Nanobody mutations at the interface with an anti-sigma factor antagonist

The target is an anti-sigma factor antagonist from Actinomycetes.

Target sequence: MKLTVATTERDDVTIVTVSGEVDVYTAPQLRSALEERIAAGHTAIIVDLQGVGFLDSTGLGVLVGRLKAVKKVDGWLRVVCTNERILRLFGITGLDRVLPIHESVDAALAAGPDDFLEPDVPA

Starting nanobody (VHH), numbered sequentially along the chain: QLQLVESGGGLVQAGGSLRLSCTASGSAFSMGWFRQGPGKEREFVAVIIPLFDLTYYVDSVKGRFTISRDNAKNTLYLQMNSLKSEDTAVYYCAAVKDLRELEEYWGKGTRVTVSS

Here is the predicted structure of the unmutated complex.
Amino acid sequence: MKLTVATTERDDVTIVTVSGEVDVYTAPQLRSALEERIAAGHTAIIVDLQGVGFLDSTGLGVLVGRLKAVKKVDGWLRVVCTNERILRLFGITGLDRVLPIHESVDAALAAGPDDFLEPDVPA
Amino acid sequence: QLQLVESGGGLVQAGGSLRLSCTASGSAFSMGWFRQGPGKEREFVAVIIPLFDLTYYVDSVKGRFTISRDNAKNTLYLQMNSLKSEDTAVYYCAAVKDLRELEEYWGKGTRVTVSS
């Protein structure tokens, strides 16, 4: 079980490129990489999952947790994903309505303002 | 195998309220409501993902509908207030039990009719 997490900067945006499988054993590596960038003030983040072949609930939890963290400091987190099975996972769980998902890094860079759903938003 | 049973549908005047229930035979990763109006395709209404403390609503129902869950009873609720004629639909409970098999589970639906 291997996961590669590589970080690059493009203008004021941090691009975190992920390859391999994200599960209970590898998710801490992704979490730590994102936490480190957010703590260092890099709060405009693209998580590129194009190289990810498997993503479980632990991996989804990292993405949602990091999205919530970055929103607290007025940042954003966008996901790039083209894998049909992982896109199906996002769709069936409804997380594609919470996580901004794009077809490419360029599309994610060009995207407009993101919304993040707050828990318990009654009338 | 997860079984979902909806109840609470009925006929109500515009501006009125209804509470839908969906009882599940076990726990699920996510649960939600969809609806299909006359001559329309099934559309998303609301979803709850308890593990992440997340809810999401389609824009047309925000502020009027509230999704909630009773974990002890494995029951999902949809409180529908300020109902409009365009809310007339068969409402379906849907769930994803776990993410390994990517299987959707659906109830048979409960009919809601909103008269003007």
């Amino acid at each position: 079980m291997k996961l590669t997490v590589a970080t690059t900067e493009r203008d004021d945006v941090t691009i975190v490129t992920v390859s391999g499988e994200v599960d209970v054993y590898t998710a801490p590596q992704l979490r730590s990489a994102l936490e480190e960038r957010i703590a260092a003030g890099h709060t405009a983040i693209i998580v590129d999952l194009q190289g990810v072949g498997f993503l479980d609930s632990t991996g989804l939890g990292v993405l949602v947790g990091r999205l919530k963290a970055v929103k607290k400091v007025d940042g954003w987190l966008r996901v790039v994903c083209t894998n049909e099975r992982i896109l199906r996972l996002f769709g069936i769980t409804g997380l594609d309505r919470v996580l901004p998902i794009h077809e490419s890094v360029d599309a994610a860079l060009a995207a407009g303002p993101d919304d993040f759903l707050e828990p318990d938003v009654p009338a | 195998q997860l079984q979902l049973v909806e109840s609470g549908g009925g006929l109500v005047q515009a501006g009125g309220s209804l509470r839908l229930s969906c009882t599940a035979s076990g726990s699920a990763f996510s649960m939600g409501w969809f609806r299909q109006g006359p001559g329309k395709e099934r559309e998303f209404v609301a979803v709850i993902i308890p593990l992440f403390d997340l809810t999401y609503y389609v824009d047309s129902v925000k502020g009027r509908f509230t999704i909630s869950r009773d974990n002890a009873k494995n029951t999902l609720y949809l409180q529908m207030n300020s109902l409009k004629s365009e809310d007339t639909a068969v409402y379906y409970c849907a769930a994803v039990k776990d993410l390994r098999e990517l299987e959707e589970y659906w109830g048979k639906g409960t009919r809601v009719t909103v008269s003007s």

All structures and binding effects described here come from computation, not measurement.

1. Is binding to the target preserved in the V96M variant? Result: No, predicted binding is reduced, so the starting design remains the incumbent, the best so far. The binder's Val96 rests against the target's Ile92, a contact between two branched, nonpolar side chains. Methionine is also nonpolar, but its longer chain may fit this spot poorly. The variant cannot be placed reliably on the target, so its contacts are unknown.

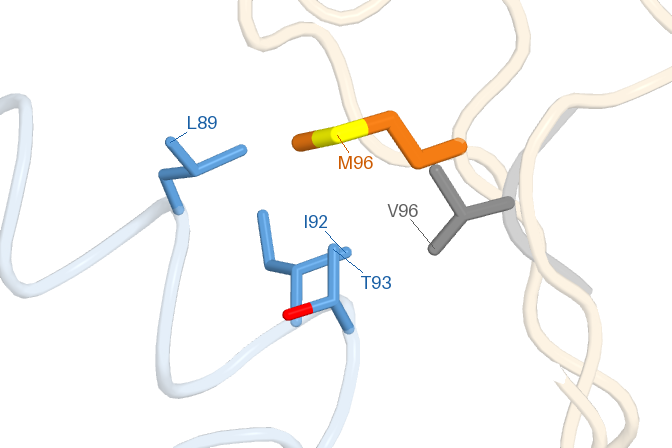
V96M beside target Leu89, Ile92 and Thr93, with the old side chain in gray, the new one in orange and target residues in blue. Throughout, dashed lines are the polar contacts of just the one model drawn; some don't hold up in repeat predictions, and the text doesn't count them.

2. Does the F52N variant gain or lose affinity compared with the incumbent? Result: It loses a great deal of predicted affinity. The binder's Phe52 lies across Leu60, Gly61 and Val64 on a target helix and makes a backbone hydrogen bond with the target's Lys68. Glycine has no side chain, which leaves room for a ring to lie close. The variant has no dependable bound structure, but small, polar asparagine probably cannot cover this nonpolar patch.

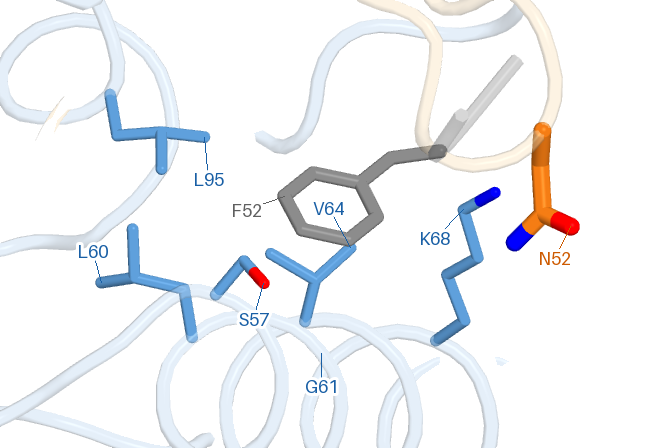
F52N, overlaid on the incumbent's pose, with target Leu60, Gly61, Val64 and Lys68.

3. Does L102Y compromise binding? Result: Yes, modelled binding is compromised. The binder's Leu102 nestles among the target's Arg85, Leu89 and Ile92. Tyrosine brings a rigid ring and a polar hydroxyl, which may be hard to fit where a compact aliphatic group sits. The variant's placement is too uncertain to confirm this.

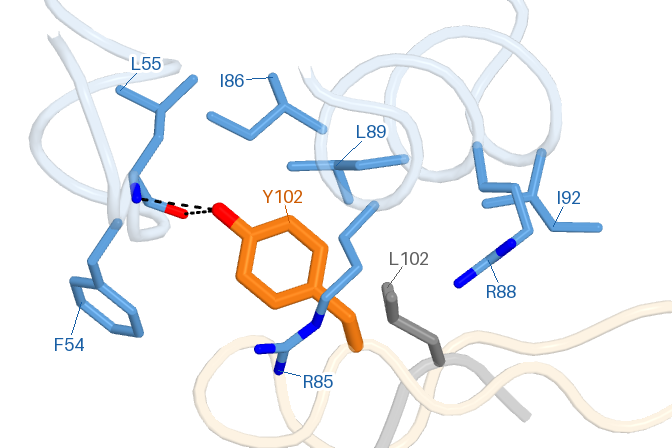
L102Y with target Arg85, Arg88, Leu89 and Ile92.

4. True or false: would the T55K variant outperform the incumbent in binding the target? Result: False, the two are predicted to roughly tie, and the mutation is not kept. The binder's Thr55 only grazes the target loop residues Glu118, Pro119 and Asp120. With Lys55, a hydrogen bond joins its backbone to that of Asp120, and elsewhere the binder's Phe29 picks up contact with the target's Ser57. No salt bridge appears despite the nearby acids, which may be why the positive charge brings no clear benefit.

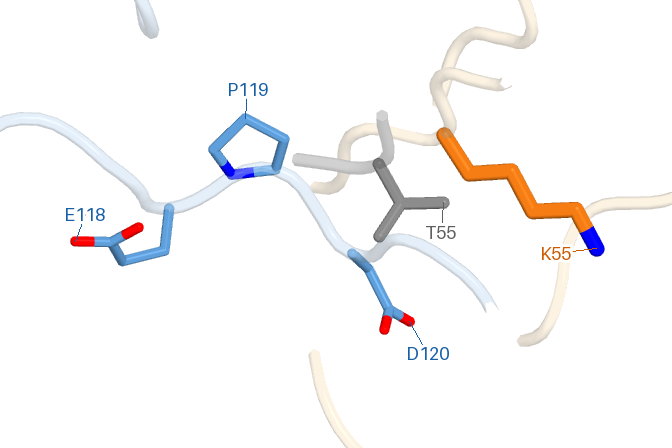
T55K with target Glu118, Pro119 and Asp120.

5. A quick check on I49M: gain, loss, or wash? Result: A predicted loss. The binder's Ile49 presses against the target's Leu95. Methionine keeps the nonpolar character but is more flexible, so it may supply a less firm packing surface. With no reliable model of the new complex, the cautious inference is that hydrophobicity alone is not enough here.

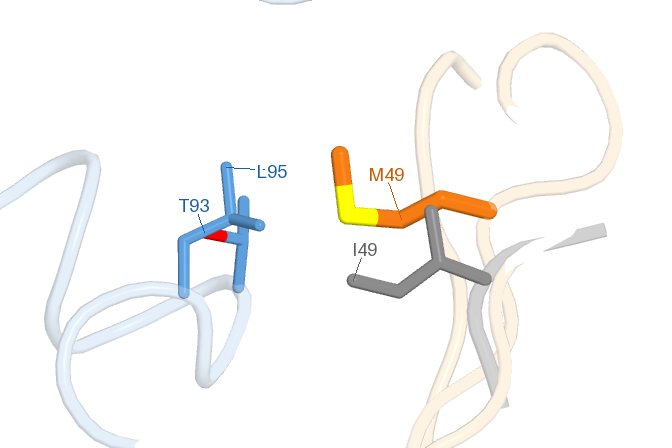
I49M with target Thr93 and Leu95.

6. Before V96F goes on the order sheet, does it hurt binding to the target? Result: Yes, binding is expected to suffer. The mutation puts an aromatic ring where the binder's small valine meets the target's Ile92, and the variant finds no convincing position on the target. Taken with V96M, this suggests that extra nonpolar bulk is unwelcome at this site.

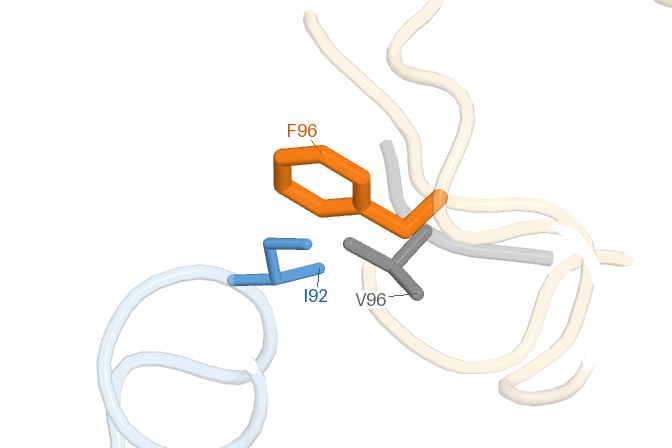
V96F with target Ile92.

7. Is binding preserved in the S30G variant? Result: No, computed binding is reduced. The binder's Ser30 makes only glancing contact with the target's Ile92 and Thr93, and the variant's arrangement is unresolved, so contacts do not explain the loss. One possibility is that serine helps set the local shape of the binder, which glycine would loosen.

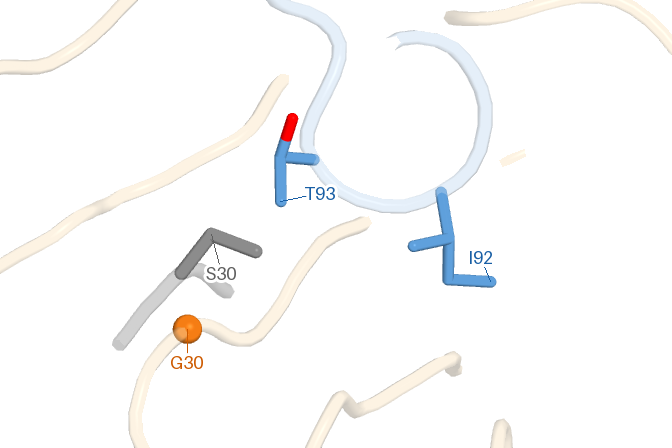
S30G with target Ile92 and Thr93.

8. Does V96I gain or lose affinity relative to the incumbent? Result: It loses affinity in the prediction. Isoleucine keeps the branching of the binder's Val96 and adds just one carbon, yet the contact with the target's Ile92 can no longer be modelled with confidence. Methionine, phenylalanine and isoleucine all do worse than valine, which points to a tight limit on size.

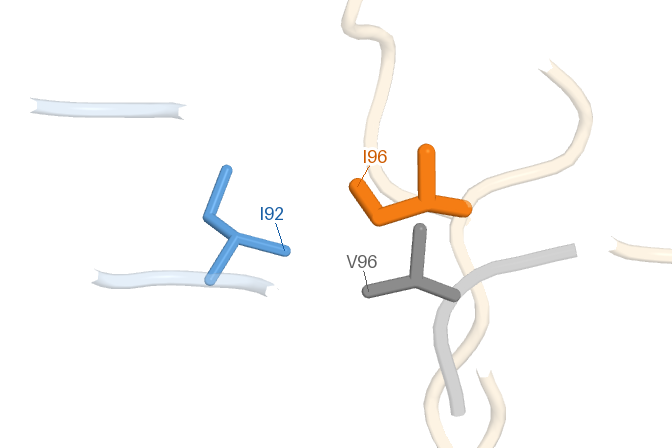
V96I with target Ile92.

9. Does F29H compromise binding? Result: Yes, predicted binding is severely compromised. The binder's Phe29 leans on the target's Thr93. Histidine is also a flat ring, but a smaller and more polar one that is costlier to remove from water. Its contacts cannot be established, though the size of the loss suggests that the nonpolar face of phenylalanine matters.

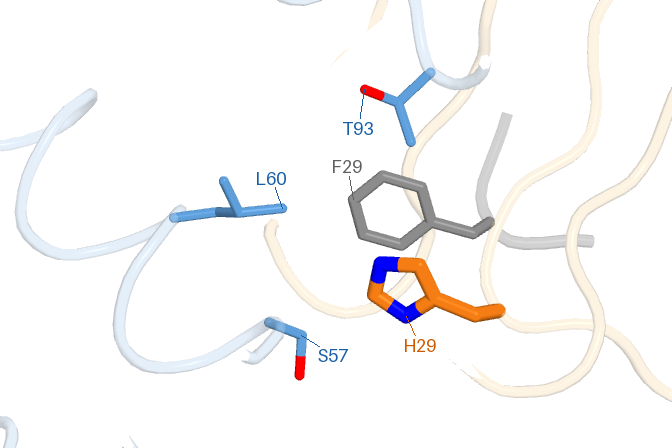
F29H with target Ser57, Leu60 and Thr93.

10. True or false: would L54M outperform the incumbent? Result: False, it is predicted to underperform. The binder's Leu54 bridges Val64 and Val98, both in helical parts of the target. Methionine is similar in size but unbranched and more mobile, so it may fill the space between the valines less snugly. No trustworthy pose is available to test that idea.

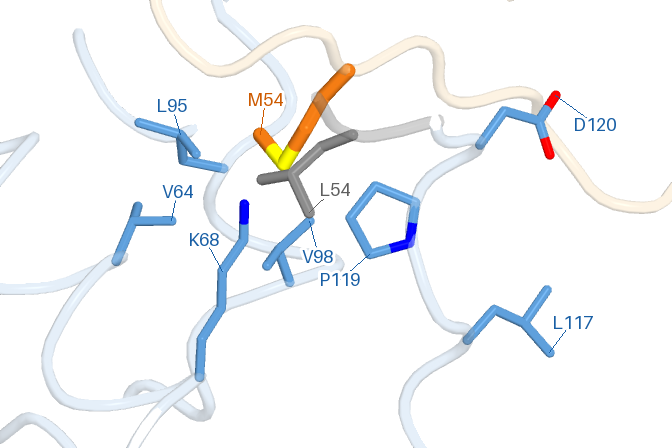
L54M with target Val64, Lys68, Leu95 and Val98.

11. A quick check on L54D: gain, loss, or wash? Result: A loss in computed binding. Aspartate puts a short, charged side chain where the binder's leucine touches the target's Val64 and Val98. The variant's binding mode is uncertain, but valine side chains offer a carboxylate no hydrogen bonds, so the mutation probably gives up nonpolar packing for little in return.

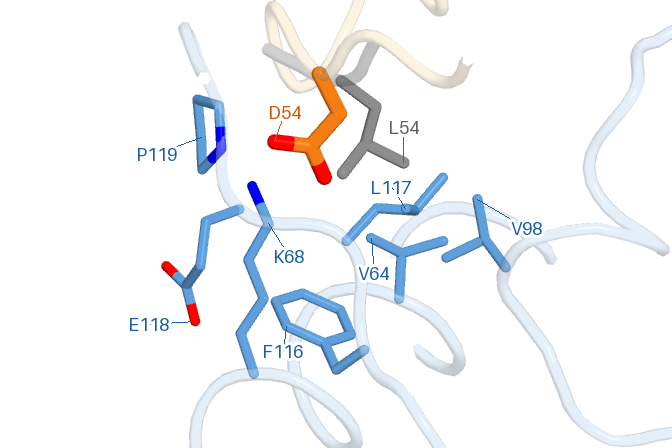
L54D, overlaid on the incumbent's pose, with target Val64, Lys68 and Val98.

12. Before S30H is ordered, does it hurt binding? Result: Yes, modelled binding suffers. The binder's Ser30 only brushes the target's Ile92 and Thr93. Histidine could in principle reach farther, but no credible complex emerges to show it doing so. The ring may disturb its surroundings, although the contacts leave the cause open.

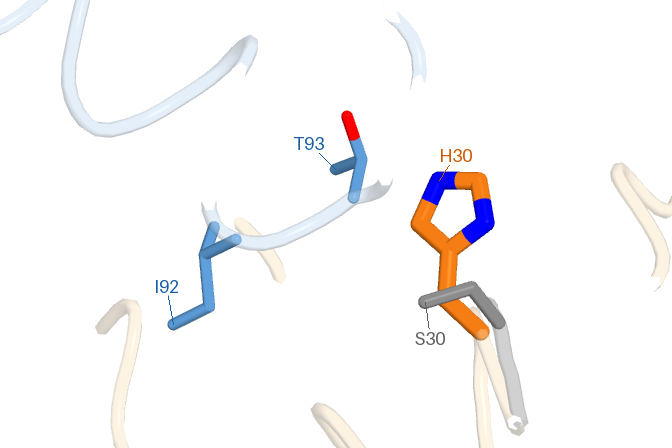
S30H, overlaid on the incumbent's pose, with target Ile92 and Thr93.

13. Is binding preserved in the S30L variant? Result: No, it is predicted to fall. Leucine might seem a natural partner for the target's Ile92, which the binder's serine scarcely reaches, yet the variant has no well-defined pose. A nearby nonpolar residue on the target does not guarantee that there is a pocket to fill.

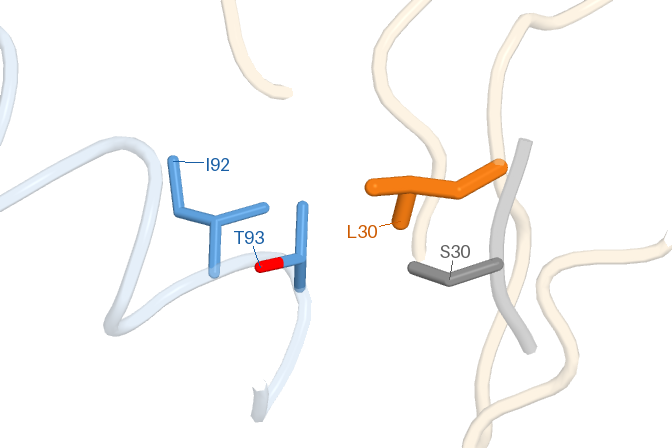
S30L with target Ile92 and Thr93.

14. Does S30Y gain or lose affinity compared with the incumbent? Result: It loses predicted affinity. Tyrosine retains a hydroxyl but carries it on a large ring, and it is unclear what replaces serine's light touch on the target's Ile92 and Thr93. Since glycine, histidine and leucine also lose, the binder may need a small polar group close to its backbone here.

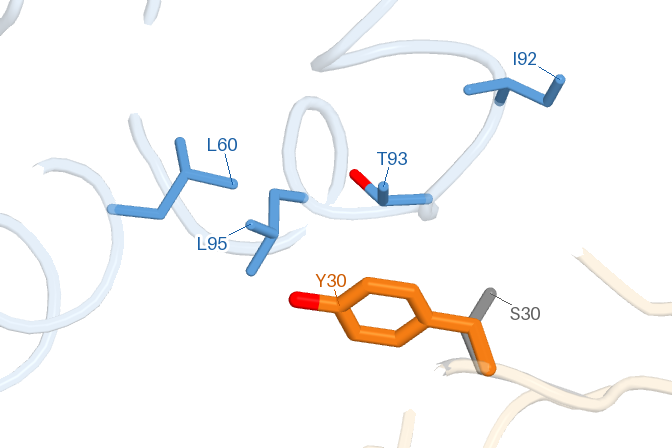
S30Y, overlaid on the incumbent's pose, with target Leu60, Ile92, Thr93 and Leu95.

15. Does I49T compromise binding? Result: Yes, computed binding is badly compromised. Threonine branches like the binder's Ile49 but is shorter and partly polar, so it probably offers much less to the target's Leu95. The variant cannot be positioned with confidence. Its loss is larger than that of I49M, suggesting that this position depends on ample nonpolar surface.

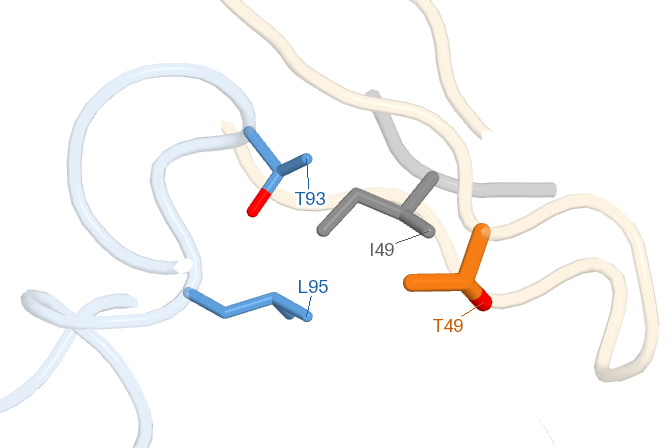
I49T with target Thr93 and Leu95.

16. True or false: would D53G outperform the incumbent? Result: False, it is expected to underperform. The binder's Asp53 sits near the target's Asp120, so removing its negative charge might have eased a repulsion. That contact does not account for the loss, and the variant gives no reliable new ones. Glycine may make the loop carrying the binder's Phe52 and Leu54 too flexible.

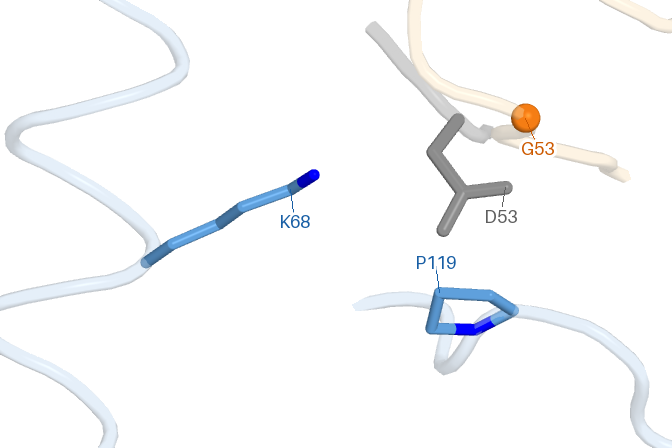
D53G, overlaid on the incumbent's pose, with target Lys68 and Pro119.

17. A quick check on L54E: gain, loss, or wash? Result: A predicted loss. Glutamate reaches farther than aspartate but still brings a charge to where the binder's leucine meets the target's Val64 and Val98. Its own contacts are undetermined. With methionine also losing, both the shape and the nonpolar character of leucine seem to count.

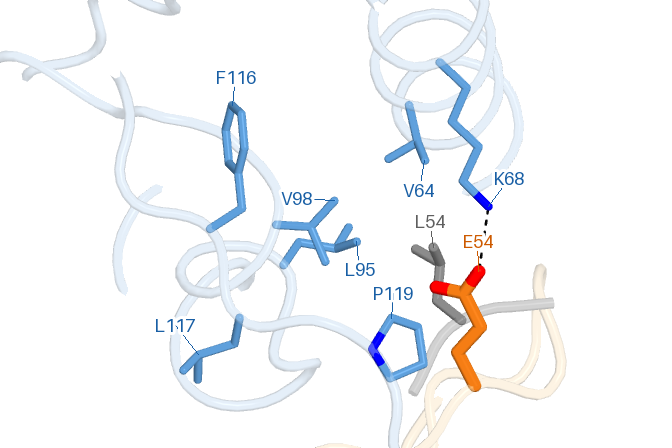
L54E with target Val64, Lys68, Leu95 and Val98.

18. Before E104K goes on the order sheet, does it hurt binding? Result: No, it is predicted to help greatly, and this variant becomes the incumbent. The binder's Glu104 lies against the target's Ile92, and Lys104 keeps that contact, presumably through the nonpolar stretch of its side chain. Reversing the charge also puts the lysine near the target's positive Arg97, which would normally be unfavorable. The contacts therefore do not explain this large gain.

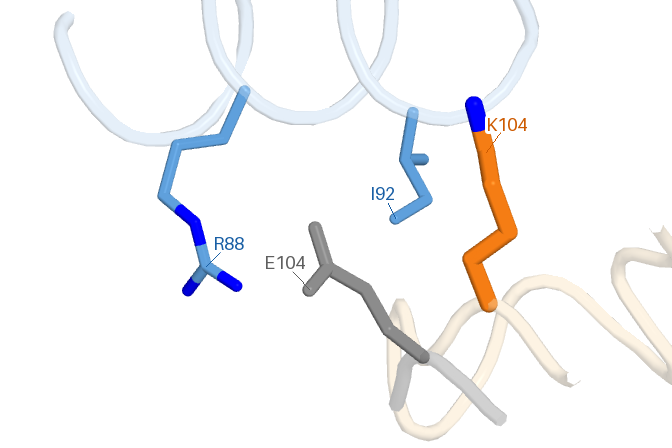
E104K with target Arg88 and Ile92.

19. Is binding preserved when I49W is added to the incumbent carrying E104K? Result: Preserved and improved in the prediction, so this variant becomes the incumbent. Where the binder's Ile49 touches the target's Leu95, Trp49 spreads over Thr93, Gly94, Leu95 and Val98 and forms a hydrogen bond to the Thr93 backbone. A broad, rigid ring with an NH donor plausibly supplies what flexible methionine and small threonine cannot. Other contacts shift too: the binder's Phe29 and Phe52 gain packing with the target's Leu95, and its Leu54 with the target's Val98. In exchange, the binder's Phe44 leaves the target's Leu117, while its Thr55 and Tyr56 lose hydrogen bonds to the target's Asp120 and Gly94 backbone, respectively.

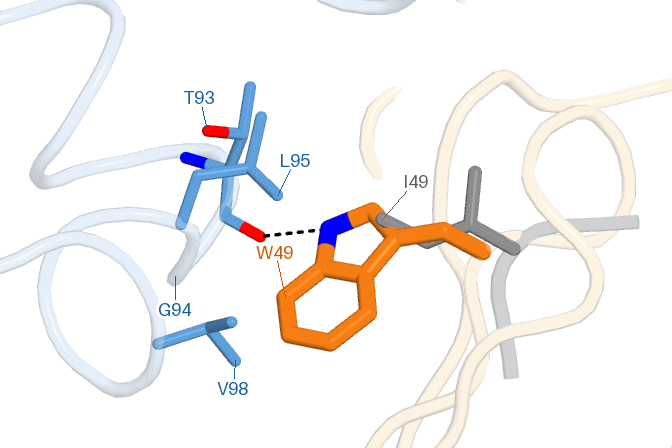
I49W with target Thr93, Gly94, Leu95 and Val98.

The best design overall carries E104K and I49W. It is predicted to bind far better than the starting nanobody, and its interface is modelled with confidence.

Final sequence: QLQLVESGGGLVQAGGSLRLSCTASGSAFSMGWFRQGPGKEREFVAVIWPLFDLTYYVDSVKGRFTISRDNAKNTLYLQMNSLKSEDTAVYYCAAVKDLRELEKYWGKGTRVTVSS

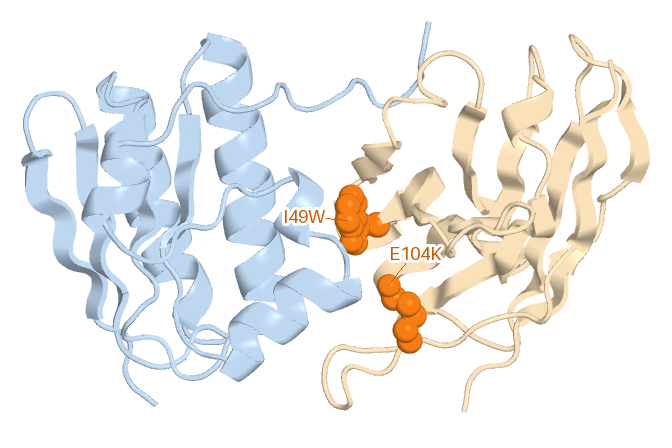
The final complex, with the target in pale blue, the binder in pale orange and the side chains changed by I49W and E104K as orange spheres.

The predictions favor a binder that covers the target's nonpolar helical surface with aromatic side chains. The binder's Phe29, Trp49 and Phe52 converge on the target's Leu95, with Phe52 extending over Leu60, Gly61 and Val64, and Trp49 hydrogen bonding to the Thr93 backbone. Smaller, more polar residues at these three positions give the largest predicted losses.

Around them, the predictions favor well-fitted aliphatic residues: leucine at binder position 54 against the target's Lys68 and Val98, valine at 96 against Ile92 and Thr93, and leucine at 102 against Arg88, Leu89 and Ile92. Lysine is strongly preferred to glutamate at 104, for reasons that remain unclear. The binder's Phe44, Tyr56 and Leu99 also touch the target, but their alternatives are untested. Its Thr55, which hydrogen bonds to the target's Asp120 backbone in the final model, tolerates a change to lysine in the starting design.

The computed outcomes argue against extra bulk at binder position 96, tyrosine at 102, methionine at 49 or 54, and acidic residues at 54. They also favor keeping the binder's Ser30 and Asp53, since every replacement tried does worse even though their starting contacts look dispensable.